Designing a minibinder for a DUF1805 domain-containing protein from Methanosarcinales

Target sequence: MKIRLSGGEAHCYLIPIEPAPLIVIAARRGFVMCGYLDMRAVEEMGVAAAKVRGVHSFNDVLNAQIVEATSCARQMGVSVGMRGKDALERMC

Starting minibinder: QRSEERYDRIIEIGIEIYRDLGGSEQAKAALALFLIFLLRQPGIPVPSIERRFRRFLELMSDPDEARRFLEKDIGPYVPPEHIEVLLKFLRDQQ

Folding the sequences together gives this model.
């Protein structure tokens, strides 16, 4: 599924698993992912990524607050407490 | 069973992300994260690991690139017995 952001398109993926779905929204330069995101792994890979928690839909991810972000994402202007949509806009 | 179907769907989505983003650095990272999630699942049978991972390996045409990806990006985060199955598979393809 695609969604439109001010800076471009993002691709949305949802896998219905228990106890909460696995959700990723990927912009051109990085992505926001649910609590399943392994922050240590993605930091070591040197890519822009940010984690949200307590999400069950794409809309939840867009409105949730970032709880962790990789160094690369922070260099793009992503910060803890930012809305997922705003983080994705920085990574377009 | 239900767990097997969910694992297959994880693999399919990882492949879809990789294709949609044209094999970019972000696509490889997303692929790695899905593989780490899958390979951490308790009780996943060895034949299932090999069968599922073959689809990911087809995205990496260079066996040396696939080996480095497994060893450096995946291996530190998953049980050694699970990653060794995949490394053996790569060696046997050469």
């Amino acid at each position: 599924m695609k969604i439109r952001l001010s800076g471009g398109e993002a691709h949305c993926y949802l896998i219905p698993i228990e106890p909460a779905p696995l959700i990723v929204i990927a912009a051109r330069r990085g992505f926001v992912m649910c609590g399943y995101l392994d922050m240590r792994a993605v930091e070591e890979m040197g890519v822009a990524a940010a984690k949200v928690r307590g999400v069950h839909s794409f809309n939840d991810v867009l409105n949730a607050q970032i709880v962790e972000a990789t160094s690369c994402a922070r260099q793009m202007g992503v910060s803890v407490g930012m809305r997922g949509k705003d983080a994705l806009e920085r990574m377009c | 069973q239900r767990s097997e179907e969910r694992y297959d769907r994880i693999i399919e989505i990882g492949i879809e992300i990789y294709r949609d983003l044209g094999g970019s650095e972000q696509a490889k990272a997303a692929l790695a994260l899905f593989l780490i999630f899958l390979l951490r699942q308790p009780g996943i049978p060895v034949p299932s690991i090999e069968r599922r991972f073959r689809r990911f390996l087809e995205l990496m045409s260079d066996p040396d690139e696939a080996r480095r990806f497994l060893e450096k990006d995946i291996g530190p985060y998953v049980p050694p017995e699970h990653i060794e199955v995949l490394l053996k598979f790569l060696r046997d393809q050469q």

All structures and binding outcomes here come from computation, and none has been measured.

1. Would Arg9 to Met, Leu21 to Val and Phe34 to Trp together make the binder better? Prediction: probably not; it looks far worse. The binder's Phe34, in helix 2, lies against the target's hydrophobic Ile15, Leu22 and Val24, while Arg9 and Leu21 in helix 1 make only glancing contact. The variant cannot be placed reliably on the target. Trp may be too bulky, but no substitution is tested alone. The starting design remains the template, meaning the best design so far, on which each variant is built and judged.

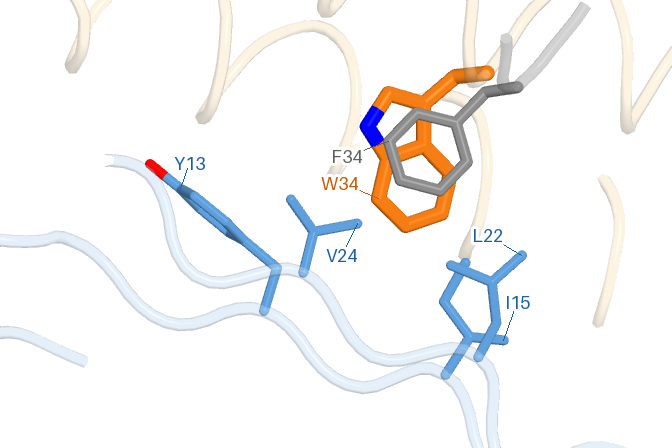
Binder Phe34 to Trp near target Ile15, Leu22 and Val24, with the old side chain gray, the new one orange and target residues blue. In every panel, a dashed line is a polar contact in that particular model; a bond that most other predictions lack is treated as absent in the text.

2. Is Tyr77 to Val harmful or helpful? Prediction: very harmful, apparently. From a binder loop, Tyr77 rests against the target's helical Arg40 and Ala41. With Val, the model finds no dependable binding arrangement. This template may rely on the ring's reach, and it keeps Tyr77.

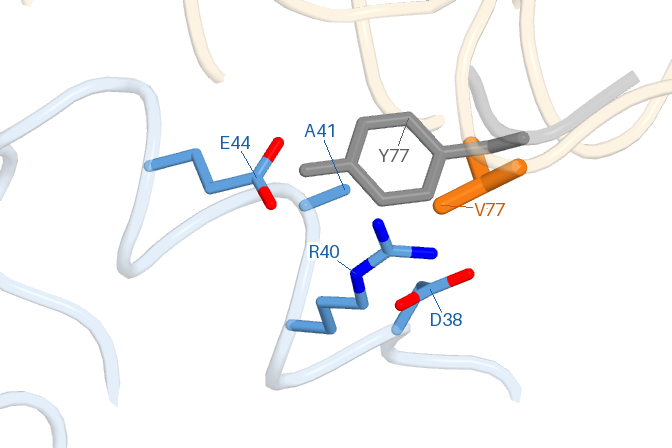
Binder Tyr77 to Val near target Asp38, Arg40, Ala41 and Glu44.

3. How does Ile36 to Ser affect the binder's recognition of the target? Prediction: recognition suffers greatly. Ile36, in helix 2, only grazes the target's Asp38 and Ala41, yet the variant has no trustworthy placement. Such light contacts do not explain the loss; perhaps the hydrophobic side chain supports the binder's own fold. Ile36 stays.

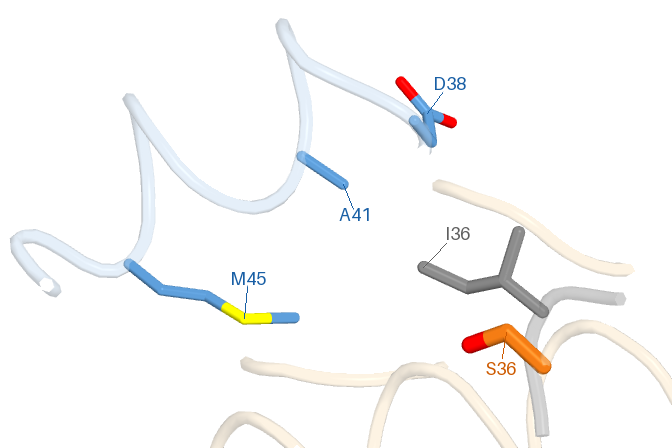
Binder Ile36 to Ser near target Asp38, Ala41 and Met45.

4. Would Arg6 to Ile make the binder better? Prediction: probably, yes. Both residues, in helix 1, lean on Ile17 in a target loop. The partner is unchanged, but a compact hydrocarbon plausibly suits it better than a flexible, charged side chain. This variant becomes the template.

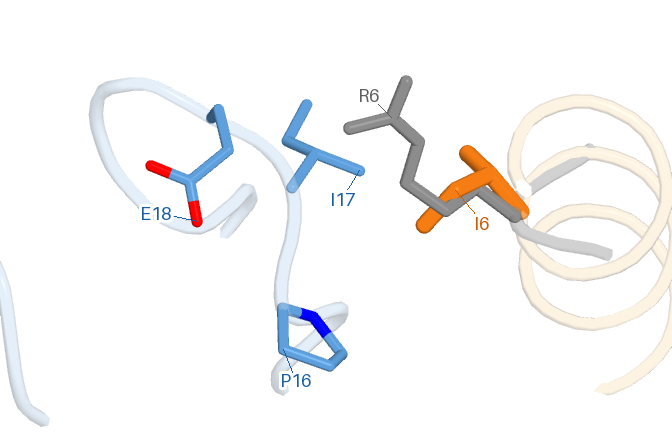
Binder Arg6 to Ile near target Pro16, Ile17 and Glu18.

5. Is Ile13 to Thr harmful or helpful? Prediction: helpful, apparently. Before and after, this helix 1 position sits against Tyr13 and Ile15 on a target strand. Thr keeps a branched shape while being smaller and more polar, though the contacts do not reveal why that helps. Thr13 is carried forward.

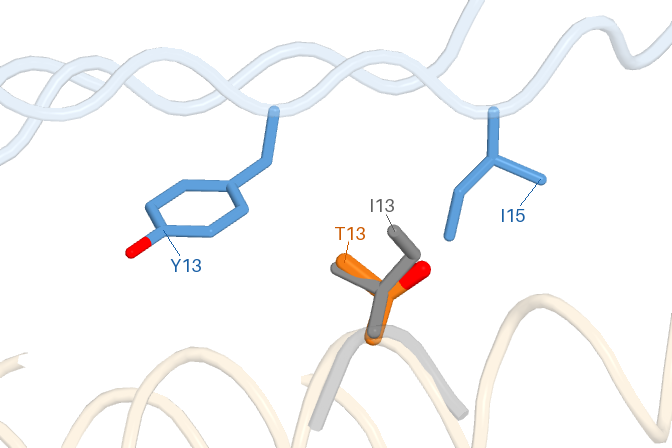
Binder Ile13 to Thr near target Tyr13 and Ile15.

6. What does Leu21 to His do to recognition of the target? Prediction: recognition looks essentially the same. The binder's Leu21 now rests on the target's Ala26, and His keeps that contact while also reaching the target's His11. The added contact brings no evident benefit, so the template retains Leu21.

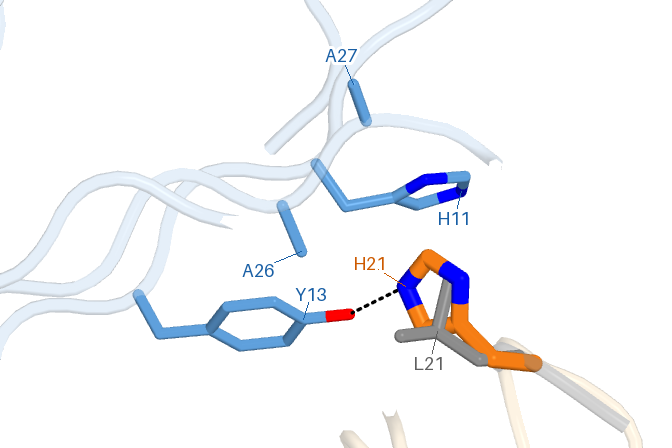
Binder Leu21 to His near target His11 and Ala26.

7. Would Tyr77 to Val make the present template better? Prediction: probably not; it looks worse. This time the variant can be placed, but Tyr's close fit against the target's Arg40 and Ala41 gives way to faint contact with its Asp38 and Arg40. Val seems too short to replace the ring in this setting, and Tyr77 stays.

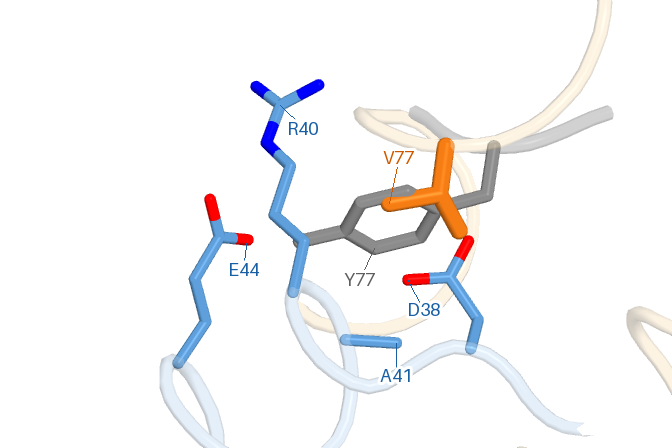
Binder Tyr77 to Val beside target Asp38, Arg40 and Ala41.

8. Is Phe37 to Ile harmful or helpful? Prediction: harmful, apparently. Phe37, in helix 2, spans the target's Ile17, Leu22 and Tyr36, whereas Ile holds only Leu22. Elsewhere, binder Ile17 gains target Val24, but binder Ala30 and Leu33 lose target Phe31 and Asp38, respectively. A flat ring may meet Tyr36 better than a branched chain can. The substitution is dropped.

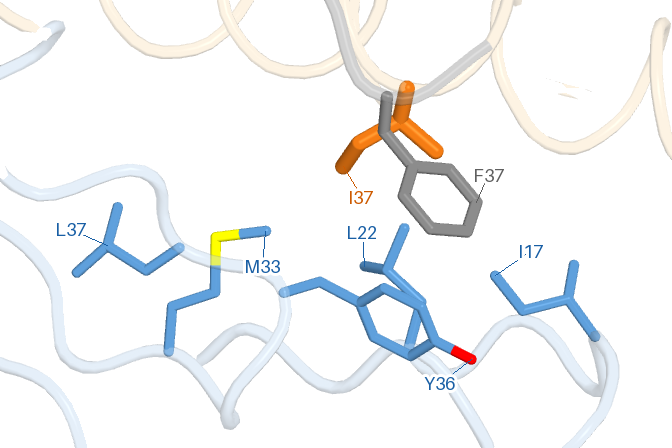
Binder Phe37 to Ile near target Ile17, Leu22 and Tyr36.

9. What is the effect of Asp73 to Leu on recognition? Prediction: recognition appears much the same. Asp73, in helix 4, lies against the target's Met45. Leu might seem the natural partner for that greasy side chain, but it only brushes it. The template keeps Asp73.

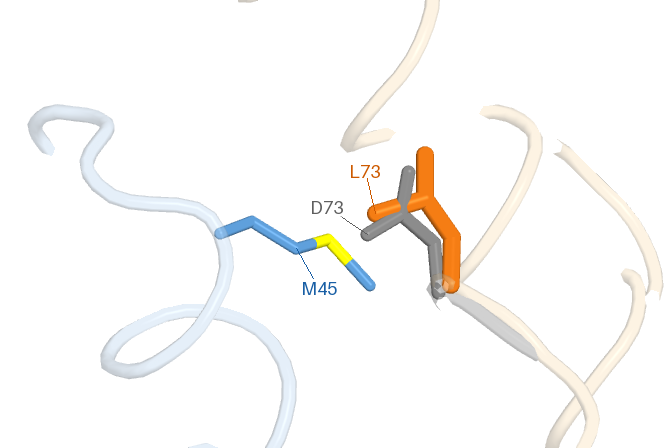
Binder Asp73 to Leu near target Met45.

10. Would Glu16 to Leu make the binder better? Prediction: probably not; it looks unchanged. Either side chain, in helix 1, rests on the target's Tyr13, and the variant also brings binder Asp20 against that ring. The hydrocarbon part of Glu may already supply what is useful here. Glu16 stays.

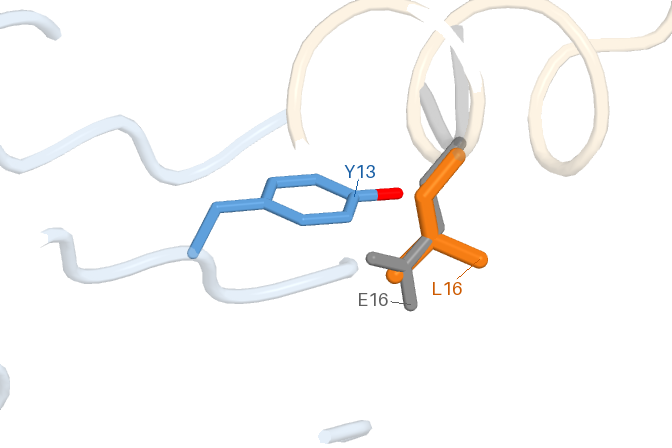
Binder Glu16 to Leu near target Tyr13.

11. Are Leu21 to Gln, Leu33 to Ile and Tyr77 to Asn harmful or helpful together? Prediction: very harmful, apparently. Gln21 gives up the target's Ala26 for weak contacts nearby, and Asn77 merely skims the target's Arg40, Ala41 and their neighbours. In helix 2, Ile33 keeps the target's Phe31, Leu37 and Val42 but trades Asp38 for Met33. Binder Asp20 also loses target His11. Looser packing may be responsible, though the blame cannot be divided. None is kept.

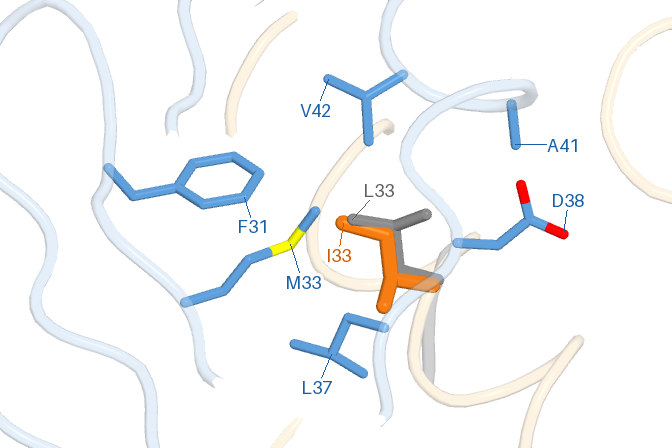
Binder Leu33 to Ile near target Phe31, Met33, Leu37 and Val42.

12. How do Arg9 to Leu, Leu33 to Ser and Arg40 to His affect recognition? Prediction: recognition suffers badly. Leu9 settles against the target's Ile15 and Pro16, and binder Phe34 gains target Met33. However, Ser33 meets only Met33, abandoning the target's Phe31, Leu37, Asp38 and Val42. In helix 2, His40 loses Arg's salt bridge to the target's Asp38. These losses probably outweigh the gains, and the template stands.

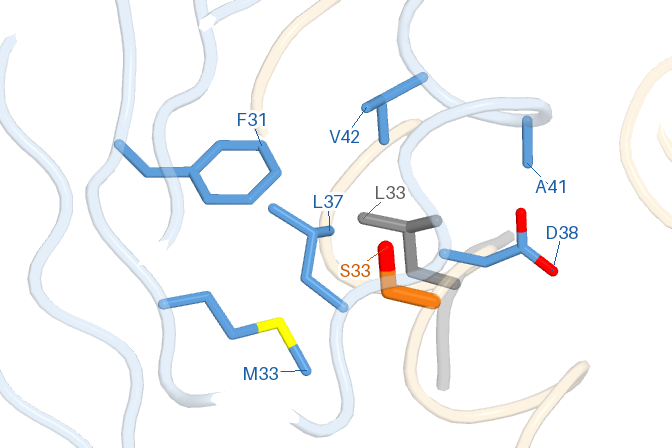
Binder Leu33 to Ser near target Phe31, Met33, Leu37 and Val42.

13. Would Arg9 to Ala, Phe37 to His and Leu59 to Val make the binder better? Prediction: probably, yes. His37 lets go of the target's Ile17 but keeps Leu22 and Tyr36, consistent with a ring suiting this site. Ala9 just grazes the target's Ile15, which binder Ile10 no longer rests on. Position 59, in helix 3, has no lasting target contact either way. The contacts do not explain the gain or single out a substitution. All three enter the template.

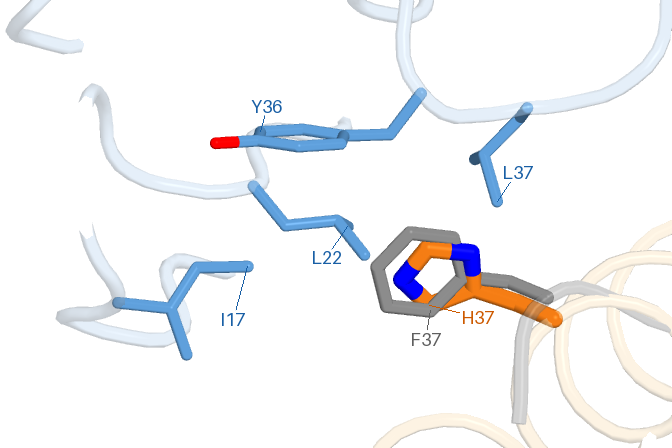
Binder Phe37 to His near target Ile17, Leu22 and Tyr36.

14. Are Arg2 to Phe, Ile17 to Tyr, Asp20 to Arg and Leu33 to Ser harmful or helpful together? Prediction: very harmful, apparently. The variant has no reliable bound structure. In the template, Arg2 in a loop brushes target Pro16. From helix 1, Ile17 rests on target Tyr13 and Val24, while Asp20 meets target His11 and hydrogen-bonds to Tyr13. Larger residues could disrupt this fit, and Ser33 again removes hydrophobic bulk, but their effects cannot be separated. All are discarded.

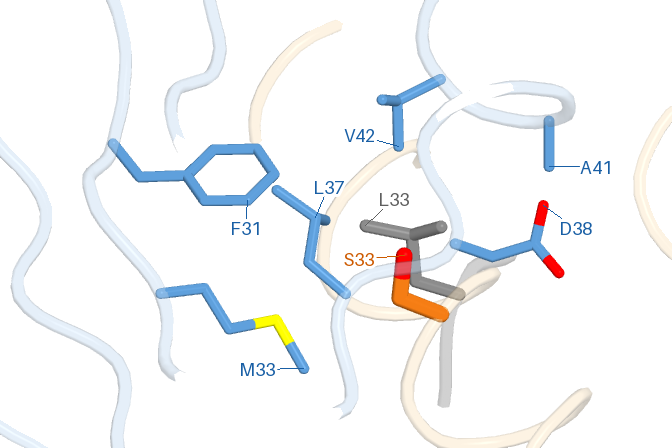
Binder Leu33 to Ser beside target Phe31, Leu37, Asp38 and Val42.

15. What does Lys72 to Arg do to recognition? Prediction: recognition looks essentially the same. This helix 4 position stays positively charged and makes no sustained target contact with either residue. A close approach between the binder's Arg40 and the target's Arg40 disappears, without evident benefit from separating the like charges. Lys72 stays.

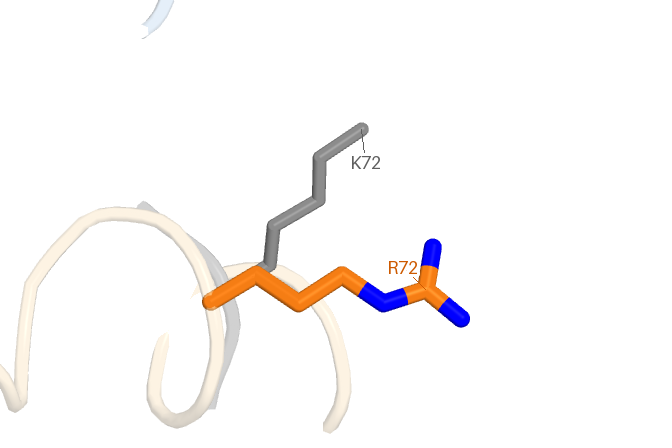
Binder Lys72 to Arg, with no target residue near enough to be drawn.

16. Would Glu16 to Met, Leu33 to Tyr, Phe34 to Val and Arg40 to Lys make the binder better? Prediction: probably not; it looks far worse. The model cannot settle on how this variant sits. Tyr33 may crowd the target's Phe31, Leu37 and Val42, while Val34 may leave a gap over its Ile15, Leu22 and Val24. Met16 and Lys40 alter the partners of target Tyr13 and Asp38. No single cause is established, and the template is unchanged.

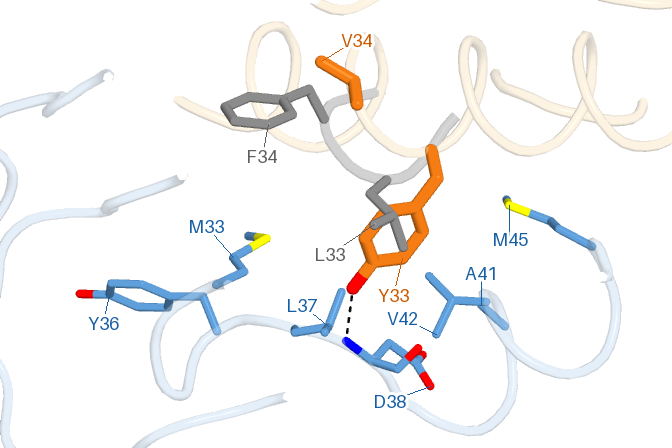
Binder Leu33 to Tyr and Phe34 to Val near target Met33, Tyr36, Leu37 and Val42.

17. Are Arg2 to Tyr, Glu25 to Asp, Gln26 to Thr and Tyr77 to Val harmful or helpful together? Prediction: helpful, apparently. Tyr2 lies against the target's Ile17, where Arg only brushed Pro16. In helix 2, Asp25 grazes target Val47 as Glu did. Thr26 keeps Gln's contact and backbone hydrogen bond with target Arg29, and adds Gly30 and Phe31. Val77 again touches the target only lightly. Binder Ile10 regains target Ile15, while binder Leu21 and Leu33 lose target Ala26 and Leu37, respectively, and the two Arg40 side chains move apart. The new packing may offset the loss of Tyr77, but no substitution can be credited alone. All four are kept.

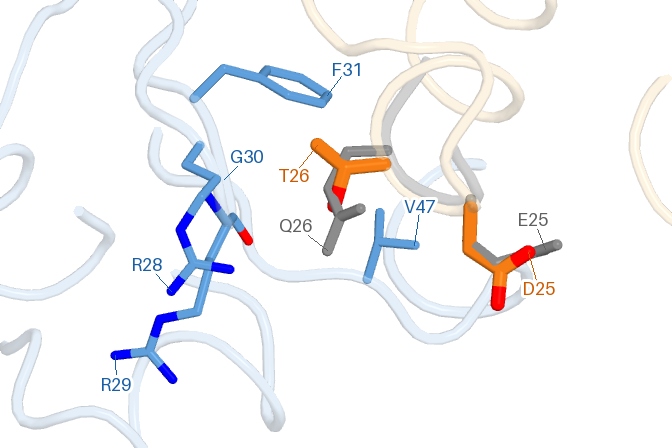
Binder Gln26 to Thr and Glu25 to Asp near target Arg29, Gly30, Phe31 and Val47.

Variant 17 is the best design overall, predicted to bind far better than the start, with a confidently modelled interface. It carries Tyr2, Ile6, Ala9, Thr13, Asp25, Thr26, His37, Val59 and Val77.

Final sequence: QYSEEIYDAIIETGIEIYRDLGGSDTAKAALALFLIHLLRQPGIPVPSIERRFRRFLEVMSDPDEARRFLEKDIGPVVPPEHIEVLLKFLRDQQ

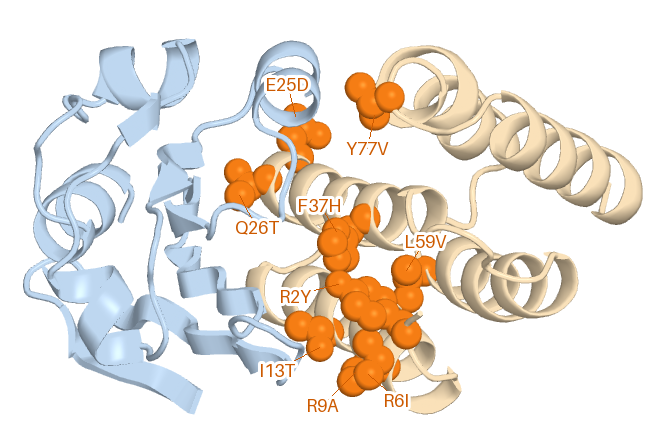
The final complex, with the target pale blue, the binder pale orange and side chains that differ from the start as orange spheres.

What does this target want from a binder? The predictions favor a largely hydrophobic face built from helices 1 and 2. In helix 2, they favor Leu33 against the target's Phe31 and Val42, and Phe34 over its Ile15, Leu22 and Val24, although substitutions at these positions are only tested in combinations. Position 37 seems to suit a ring, Phe or His, beside the target's Leu22 and Tyr36. Small alanines at binder positions 29, 30 and 32 fit against the target's Phe31, Met45 and Val47.

Along helix 1, the predictions favor hydrophobic Ile6 at the target's Ile17 and compact Thr13 at its Tyr13 and Ile15, the two substitutions that help on their own. The binder's Tyr2, Ile10 and Ile17 extend this surface. The best design also retains polar links: binder Asp20 to target Tyr13, binder Thr26 to the backbone of target Arg29, and binder Arg40 to target Asp38.

The predictions argue against Ser at binder position 36, Ile at 37, and combinations that greatly shrink or enlarge residues 33 and 34. Leu at 16 or 73 offers no expected gain. Position 77 depends on context: replacing Tyr with Val is predicted to hurt alone, yet Val is part of the best combination.